Refining a nanobody against bacterial calpastatin

The target is a bacterial calpastatin, possibly a single domain of it: MSDKFDLDRFVTKHQEDYETALSEIQQGKKQSHWMWYIFPQLKGLGKSDRAEFYGIASLPEAVAFLQHPLLGSHLKEITTALLPQTATAREIFGKPDDRKLHSSMTLFALVEDDSLFQDVLDKFFAGVYDEKTLKLLGIR

The starting nanobody, numbered sequentially along its chain, is: QLQLVESGGGLVQAGGSMRLSCAASGTFTIVSMGWHRQAPGKQRELVAKIILDLAVYDDSVKGRFTISRDNTKNTVYLQMNSLKVEDTAVYYCAAKSVSRRGRLYWGQGTQVTVSS

Folding the sequences together gives this model.
Amino acid sequence: MSDKFDLDRFVTKHQEDYETALSEIQQGKKQSHWMWYIFPQLKGLGKSDRAEFYGIASLPEAVAFLQHPLLGSHLKEITTALLPQTATAREIFGKPDDRKLHSSMTLFALVEDDSLFQDVLDKFFAGVYDEKTLKLLGIR
Amino acid sequence: QLQLVESGGGLVQAGGSMRLSCAASGTFTIVSMGWHRQAPGKQRELVAKIILDLAVYDDSVKGRFTISRDNTKNTVYLQMNSLKVEDTAVYYCAAKSVSRRGRLYWGQGTQVTVSS
């Protein structure tokens, strides 16, 4: 069956960069450029060609991402690695990637019942959902 | 705070049908409502949920169960048809609201027992 959402665009980049991304997060500082496909956000939030290409277009695509055996497990693993960190999201990710983290965790907290993504929102963002994400979804 | 009031459940023969309902009380904006189940000795697992207007089903219930939502009453319904012994579990209503500190809220659970 074909990939209805073209999730292979993420799979290719995860095969190249995921271990680097995980290592950097475990060490407490993002050092290289992987944000768009490791912590994806809704399409429409970023302006660059990469933000558009790796943007999640819909709730069904977000669900499919989490259900994907590679992508879902990677997202959960790297998100879990954030929980023991003592630094702030700004210190770990820098600007503007801390905002991309906020948007990504909001999206996945809305589609996943497990507390993991909400735990990151609680830890780094005072439990507050990203307003731009809510607006794009029609909640605000 | 958000409270969930479940109704339905009980004993039914295999091949039968049952309908569960769950009403959310309060003035919260609810972004998702749905049902999870926990069989003896198993972990709680998703059965079906509605996120905004998207229905999501576990593969084991597709085609047999239907989730629907009445937004005017903040109520979700689970119509369970063609029930199997394997569907025996405690069924929990769950809801997630949009608030400053979002949470998944749970009902008390209702037993569904499917006899052969």

Every structure and every effect on binding described here comes from a computational prediction, and none has been measured.

The first round, V31L/L52D, is predicted to weaken binding severely. In CDR1, Leu31 meets the target's Leu110 and Ile139 just as valine does. In CDR2, Leu52 lies against the target's Leu59, Leu137 and Ile139, whereas aspartate finds no stable partner, and the binder's Leu54 shifts from target Leu59 to Val63. A charge facing this hydrophobic patch is the likelier problem, though the paired swaps cannot be separated. Neither is kept.

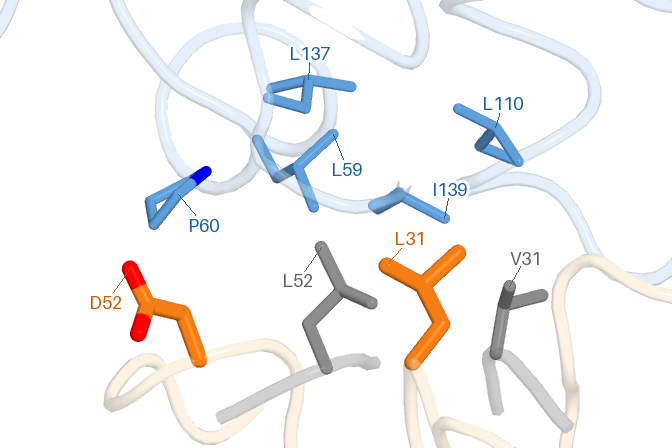
V31L/L52D near target Leu59, Pro60, Leu110, Leu137 and Ile139, with old side chains in gray, new ones in orange and target residues in blue. Each close-up shows one of several predicted models, with close polar atoms joined by dashes; the text follows the consensus of the predictions, so the two can differ.

The next round tries L52F, and the modelled interaction gets weaker. Phenylalanine still reaches the target's Leu59 but gives up Leu137 and Ile139. Hydrophobic character alone seems insufficient here, and a branched aliphatic side chain probably fits the patch better than a flat ring. Leu52 stays.

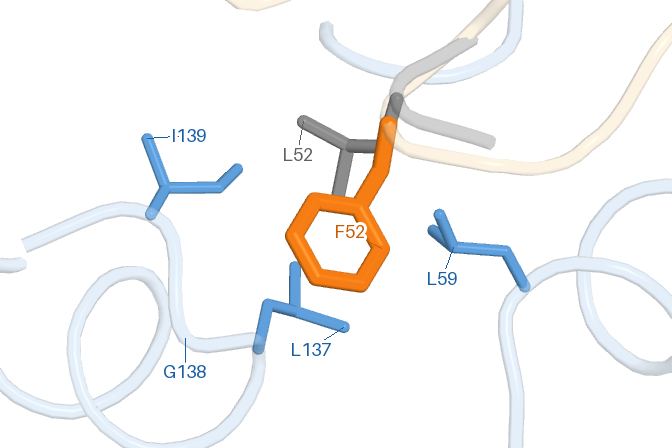
L52F beside target Leu59, Leu137, Gly138 and Ile139.

S97V, in CDR3, leaves predicted binding about the same. Serine and valine each only graze the target's Tyr129, so the extra hydrophobic surface has little to work with. A salt bridge appears between the binder's Arg103 and the target's Asp122 without evident benefit, and the starting design remains the parent sequence.

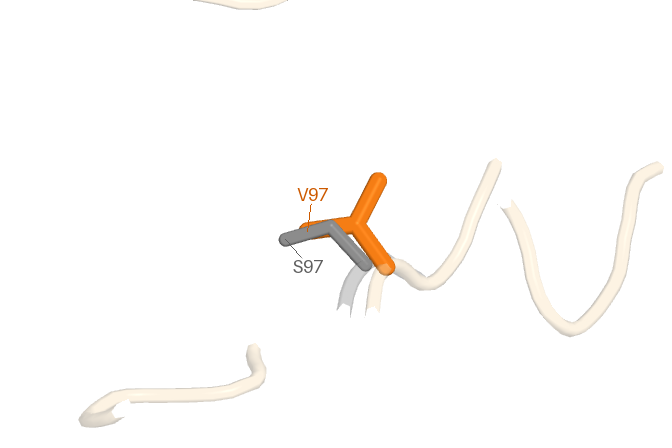
S97V, with no target residue near enough to be drawn.

R100P, further along CDR3, is predicted to strengthen binding. Arg100 makes a main-chain hydrogen bond with the target's Val128, while proline has no persistent contact in this model. Instead, the binder's Gly102 gains a backbone hydrogen bond with the target's Gly127. Because proline restricts the backbone, it may favor a loop shape that brings Gly102 into register. The swap joins the parent sequence.

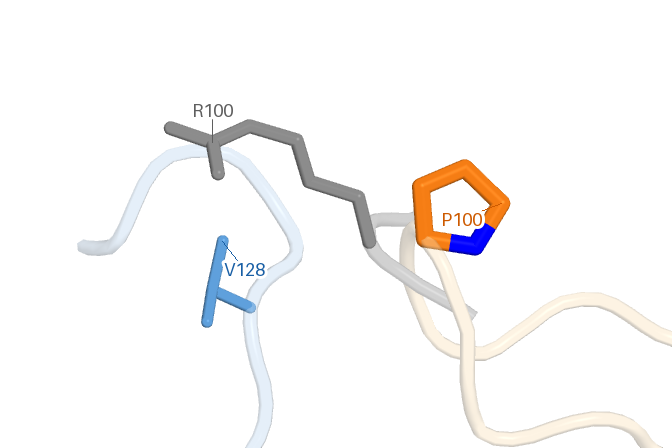
R100P next to target Val128.

With I51L, in CDR2, the modelled interaction gets stronger. Isoleucine touches only Val111 on the target, whereas leucine also reaches Leu59 and Leu110, although the binder's Val31 loses its contact with Leu110. The two side chains are the same size, so the gain plausibly comes from moving the branch point outward, where it can span more of the hydrophobic surface. Leu51 is carried forward.

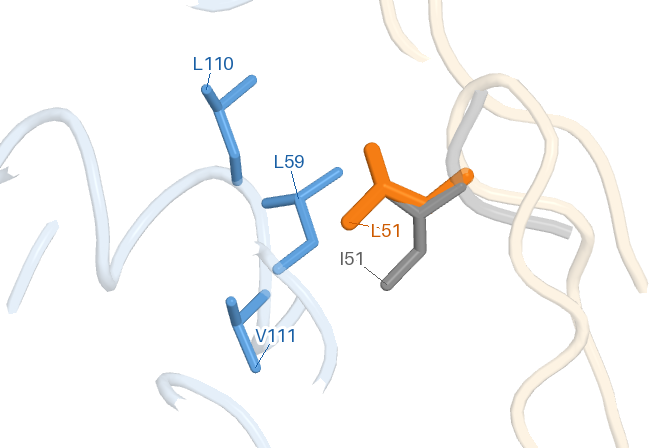
I51L among target Leu59, Leu110 and Val111.

Back in CDR3, G102I is predicted to diminish binding. Isoleucine rests against the target's Ala109, Leu110 and Tyr129, and its backbone hydrogen bonds to Tyr129. However, the glycine's main-chain bond with target Gly127 disappears, as does the contact between the binder's Arg101 and Gly127. The loop's close approach to Gly127 appears to be worth more than the added packing, and the swap is dropped.

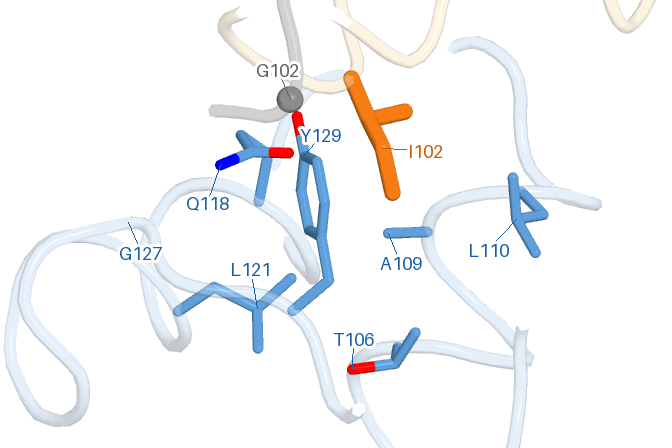
G102I with surrounding target residues, including Ala109, Leu110, Gln118, Gly127 and Tyr129.

The following round, P100I, is predicted to weaken binding. Neither residue has a steady hold on the target, so the effect looks indirect. The binder's Val98 picks up target Ile139, but its Arg101 and Gly102 both let go of target Gly127. This supports the idea that proline shapes the loop in a way that neither arginine nor isoleucine does. Pro100 is retained.

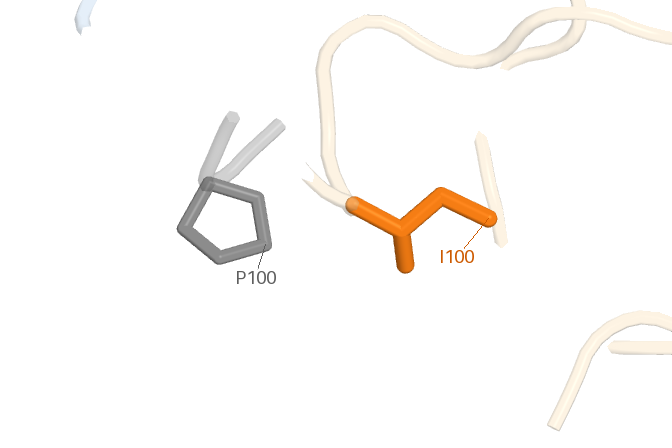
P100I, with the old binder superimposed on the new pose and no target residue close enough to show.

When L104R is introduced near the end of CDR3, the modelled interaction gets weaker. Leucine sits against the target's Asp113 and Asp114. Arginine concentrates on Asp113, forming a salt bridge and a hydrogen bond to its backbone. Meanwhile, the binder's His36 loses its hydrogen bond to that aspartate and Lys96 loses its salt bridge. The new charge seems to displace existing partners, and an added contact from binder Leu46 does not make up for it. The parent sequence is unchanged.

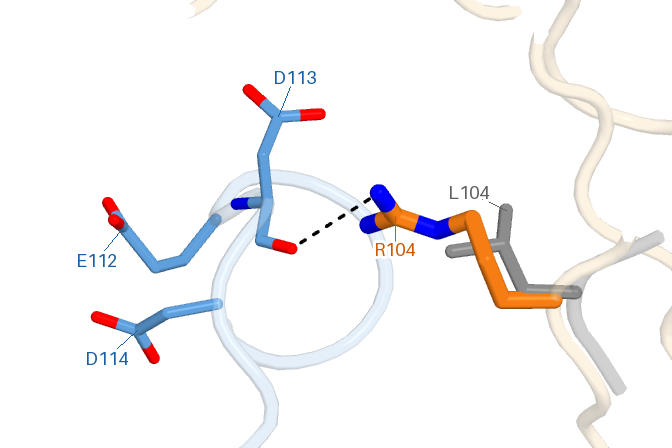
L104R facing target Glu112, Asp113 and Asp114.

K96L/L104T alters both ends of CDR3 and is predicted to boost binding. Lys96 hydrogen bonds to the backbone of target Ala109 and pairs with Asp113, and leucine trades those interactions for hydrophobic contact with Leu110. Thr104 stays against target Asp114 but leaves Asp113, while the binder's framework Trp106 now touches and hydrogen bonds to Asp114. Leucine may be cheaper to bury than lysine, and the smaller threonine may make room for the tryptophan, but neither swap can be credited alone. Both enter the parent sequence.

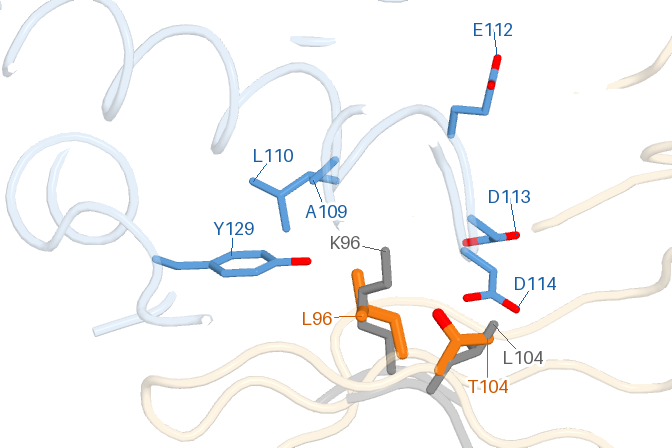
K96L/L104T with target Ala109, Leu110, Glu112, Asp113, Asp114 and Tyr129.

G102S is predicted to diminish binding. Serine preserves the main-chain bond with target Gly127 and still hydrogen bonds to Gln118, though through its side chain where glycine uses its backbone. It also adds a side-chain bond to Gly127 and touches Tyr129. As with isoleucine here, the binder's Arg101 loses contact with Gly127, suggesting that even a small side chain can disturb the loop's seating. Glycine stays.

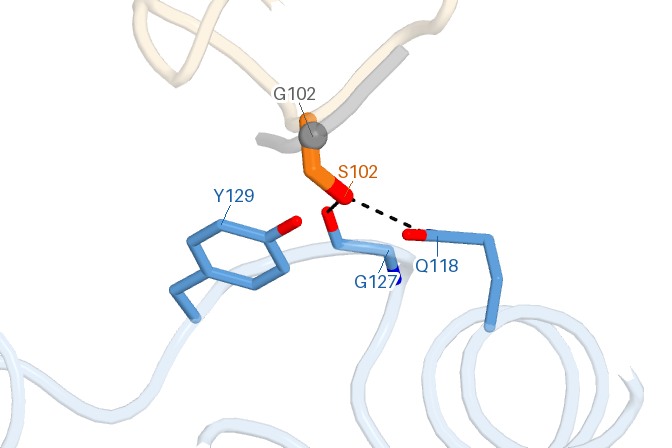
G102S beside target Gln118, Gly127 and Tyr129.

With K49N, in CDR2, the modelled interaction gets much weaker. Lys49 hydrogen bonds to the backbone of the target's Leu110 and Val111 and forms a salt bridge with Asp113. Asparagine, shorter and neutral, maintains none of this. The binder's His36, Leu52 and Val56 also lose packing with target Asp113, Leu59 and Val63, respectively. The lysine evidently acts as an anchor for its surroundings, and it is kept.

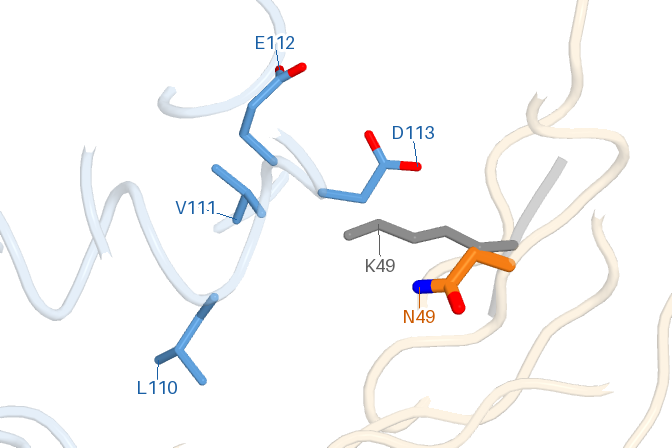
K49N opposite target Leu110, Val111, Glu112 and Asp113.

V98I, in CDR3, makes no appreciable difference to predicted binding. Both side chains nestle against the target's Tyr129 and Leu134. The site appears to tolerate an extra carbon without offering it a new partner, so the parent sequence keeps valine.

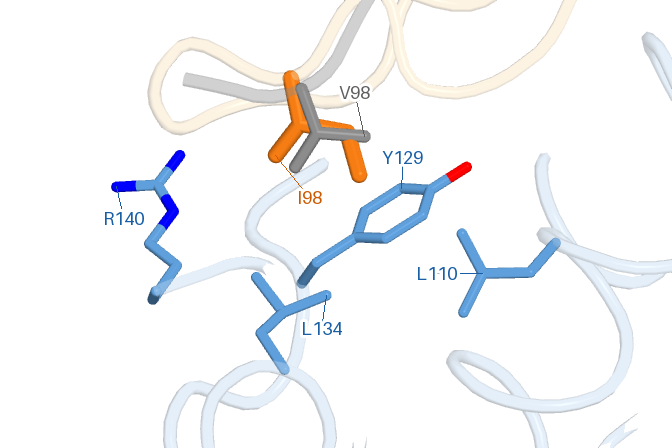
V98I near target Leu110, Tyr129, Leu134 and Arg140.

The pair K49N/P100M is predicted to weaken binding sharply. In the parent sequence, Lys49 holds the target's Leu110, Val111 and Asp113, and Pro100 by now lies against Val128 and shares a backbone hydrogen bond with Tyr129. The variant cannot be placed reliably on the target, so its contacts cannot be interpreted. K49N alone already gives a large predicted loss, which leaves methionine's contribution unknown. Both swaps are discarded.

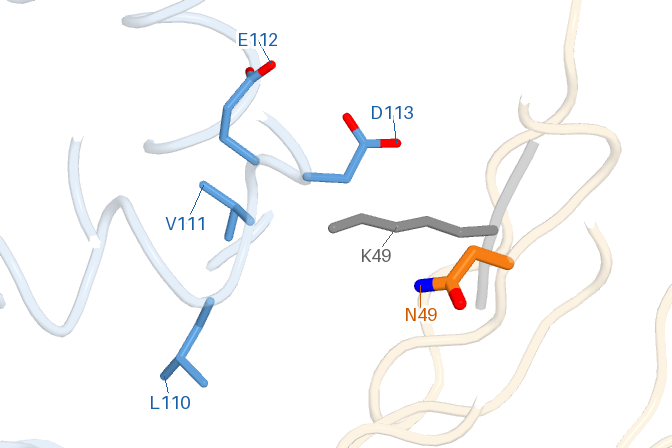
The K49N swap of this pair, with target Leu110, Val111, Glu112 and Asp113.

After S99G/G102S in CDR3, the modelled interaction is essentially unchanged. Ser99 only brushes the target's Arg140, whereas Gly99 hydrogen bonds to it through the backbone. Ser102 keeps the main-chain bonds to target Gln118 and Gly127 and adds contact with Tyr129. In exchange, the binder's Val98 leaves Tyr129 and its Arg101 loses a hydrogen bond to target Ala126. Glycine at 99 may offset the cost of serine at 102, but the pair is not adopted.

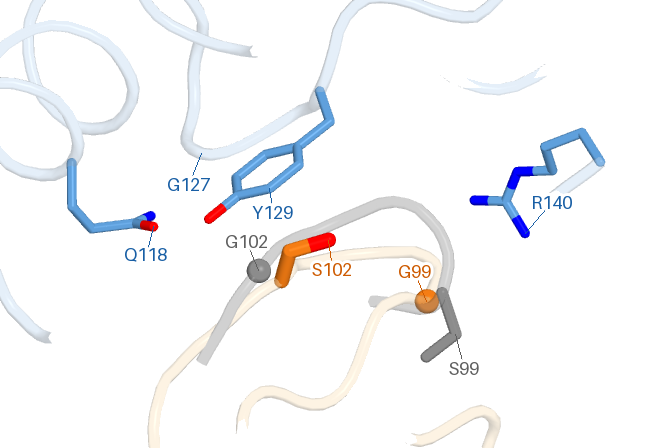
S99G/G102S with target Gln118, Gly127, Tyr129 and Arg140.

V56I/G102S is predicted to diminish binding. In CDR2, Ile56 meets the target's Val63 just as valine does. Ser102 behaves as it does alone, bonding to target Gln118 and Gly127 and touching Tyr129, while the binder's Arg101 comes away from Gly127. Serine is therefore the probable cause, with no sign of a rescue by isoleucine. Neither swap is carried forward.

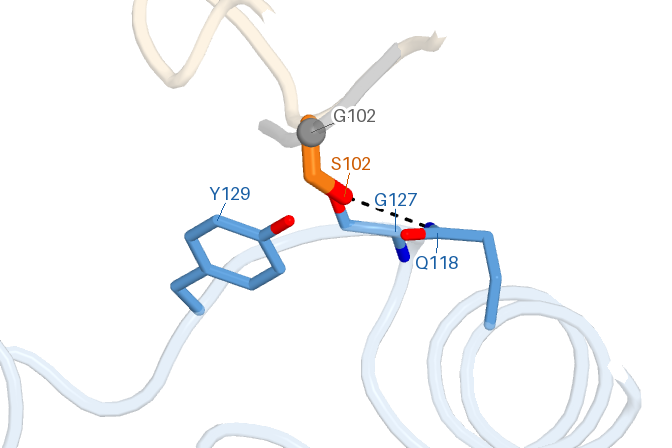
The G102S swap of this pair, beside target Gln118, Gly127 and Tyr129.

Predicted binding holds steady with R101I, in CDR3. Arginine hydrogen bonds to the backbone of the target's Ala126 and lies along Gly127 and Val128, while isoleucine keeps only the Gly127 contact. The arginine's other interactions thus seem dispensable, but the swap offers no gain and is set aside.

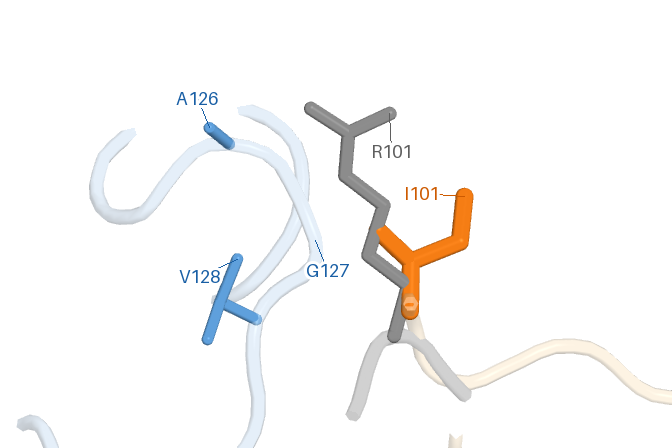
R101I alongside target Ala126, Gly127 and Val128.

The best design carries I51L/K96L/R100P/L104T and is predicted to bind far more strongly than the starting nanobody, with a confidently modelled interface. Its sequence is: QLQLVESGGGLVQAGGSMRLSCAASGTFTIVSMGWHRQAPGKQRELVAKILLDLAVYDDSVKGRFTISRDNTKNTVYLQMNSLKVEDTAVYYCAALSVSPRGRTYWGQGTQVTVSS

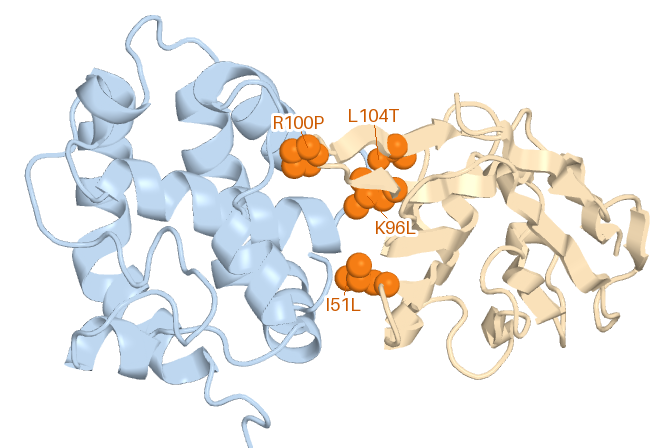
The whole final complex, with the target in pale blue, the binder in pale orange and the side chains that differ from the start as orange spheres.

Against this target, the predictions favor a well-placed charge flanked by aliphatic side chains. The charge is the binder's Lys49, which reaches both target Asp113 and the backbone of Leu110 and Val111, with binder His36 also engaging the aspartate. Leucines at binder positions 51, 52, 54 and 96, supported by Val31 and Val56, cover the hydrophobic surface around target Leu59, Val63, Leu110 and Ile139. Leu96 is favored in combination with Thr104, an arrangement in which the binder's Trp106 meets target Asp114.

In the middle of CDR3, the models mainly appear to reward backbone shape. Pro100 and Gly102 are favored, with the loop lying close to the target's Gly127, while position 98 accepts valine or isoleucine and position 101 arginine or isoleucine. The predictions argue against a short neutral residue at 49, an aromatic ring or probably a charge at 52, and an arginine at 104 that competes for target Asp113. They also discourage a side chain at 102, where added contacts never bring stronger predicted binding.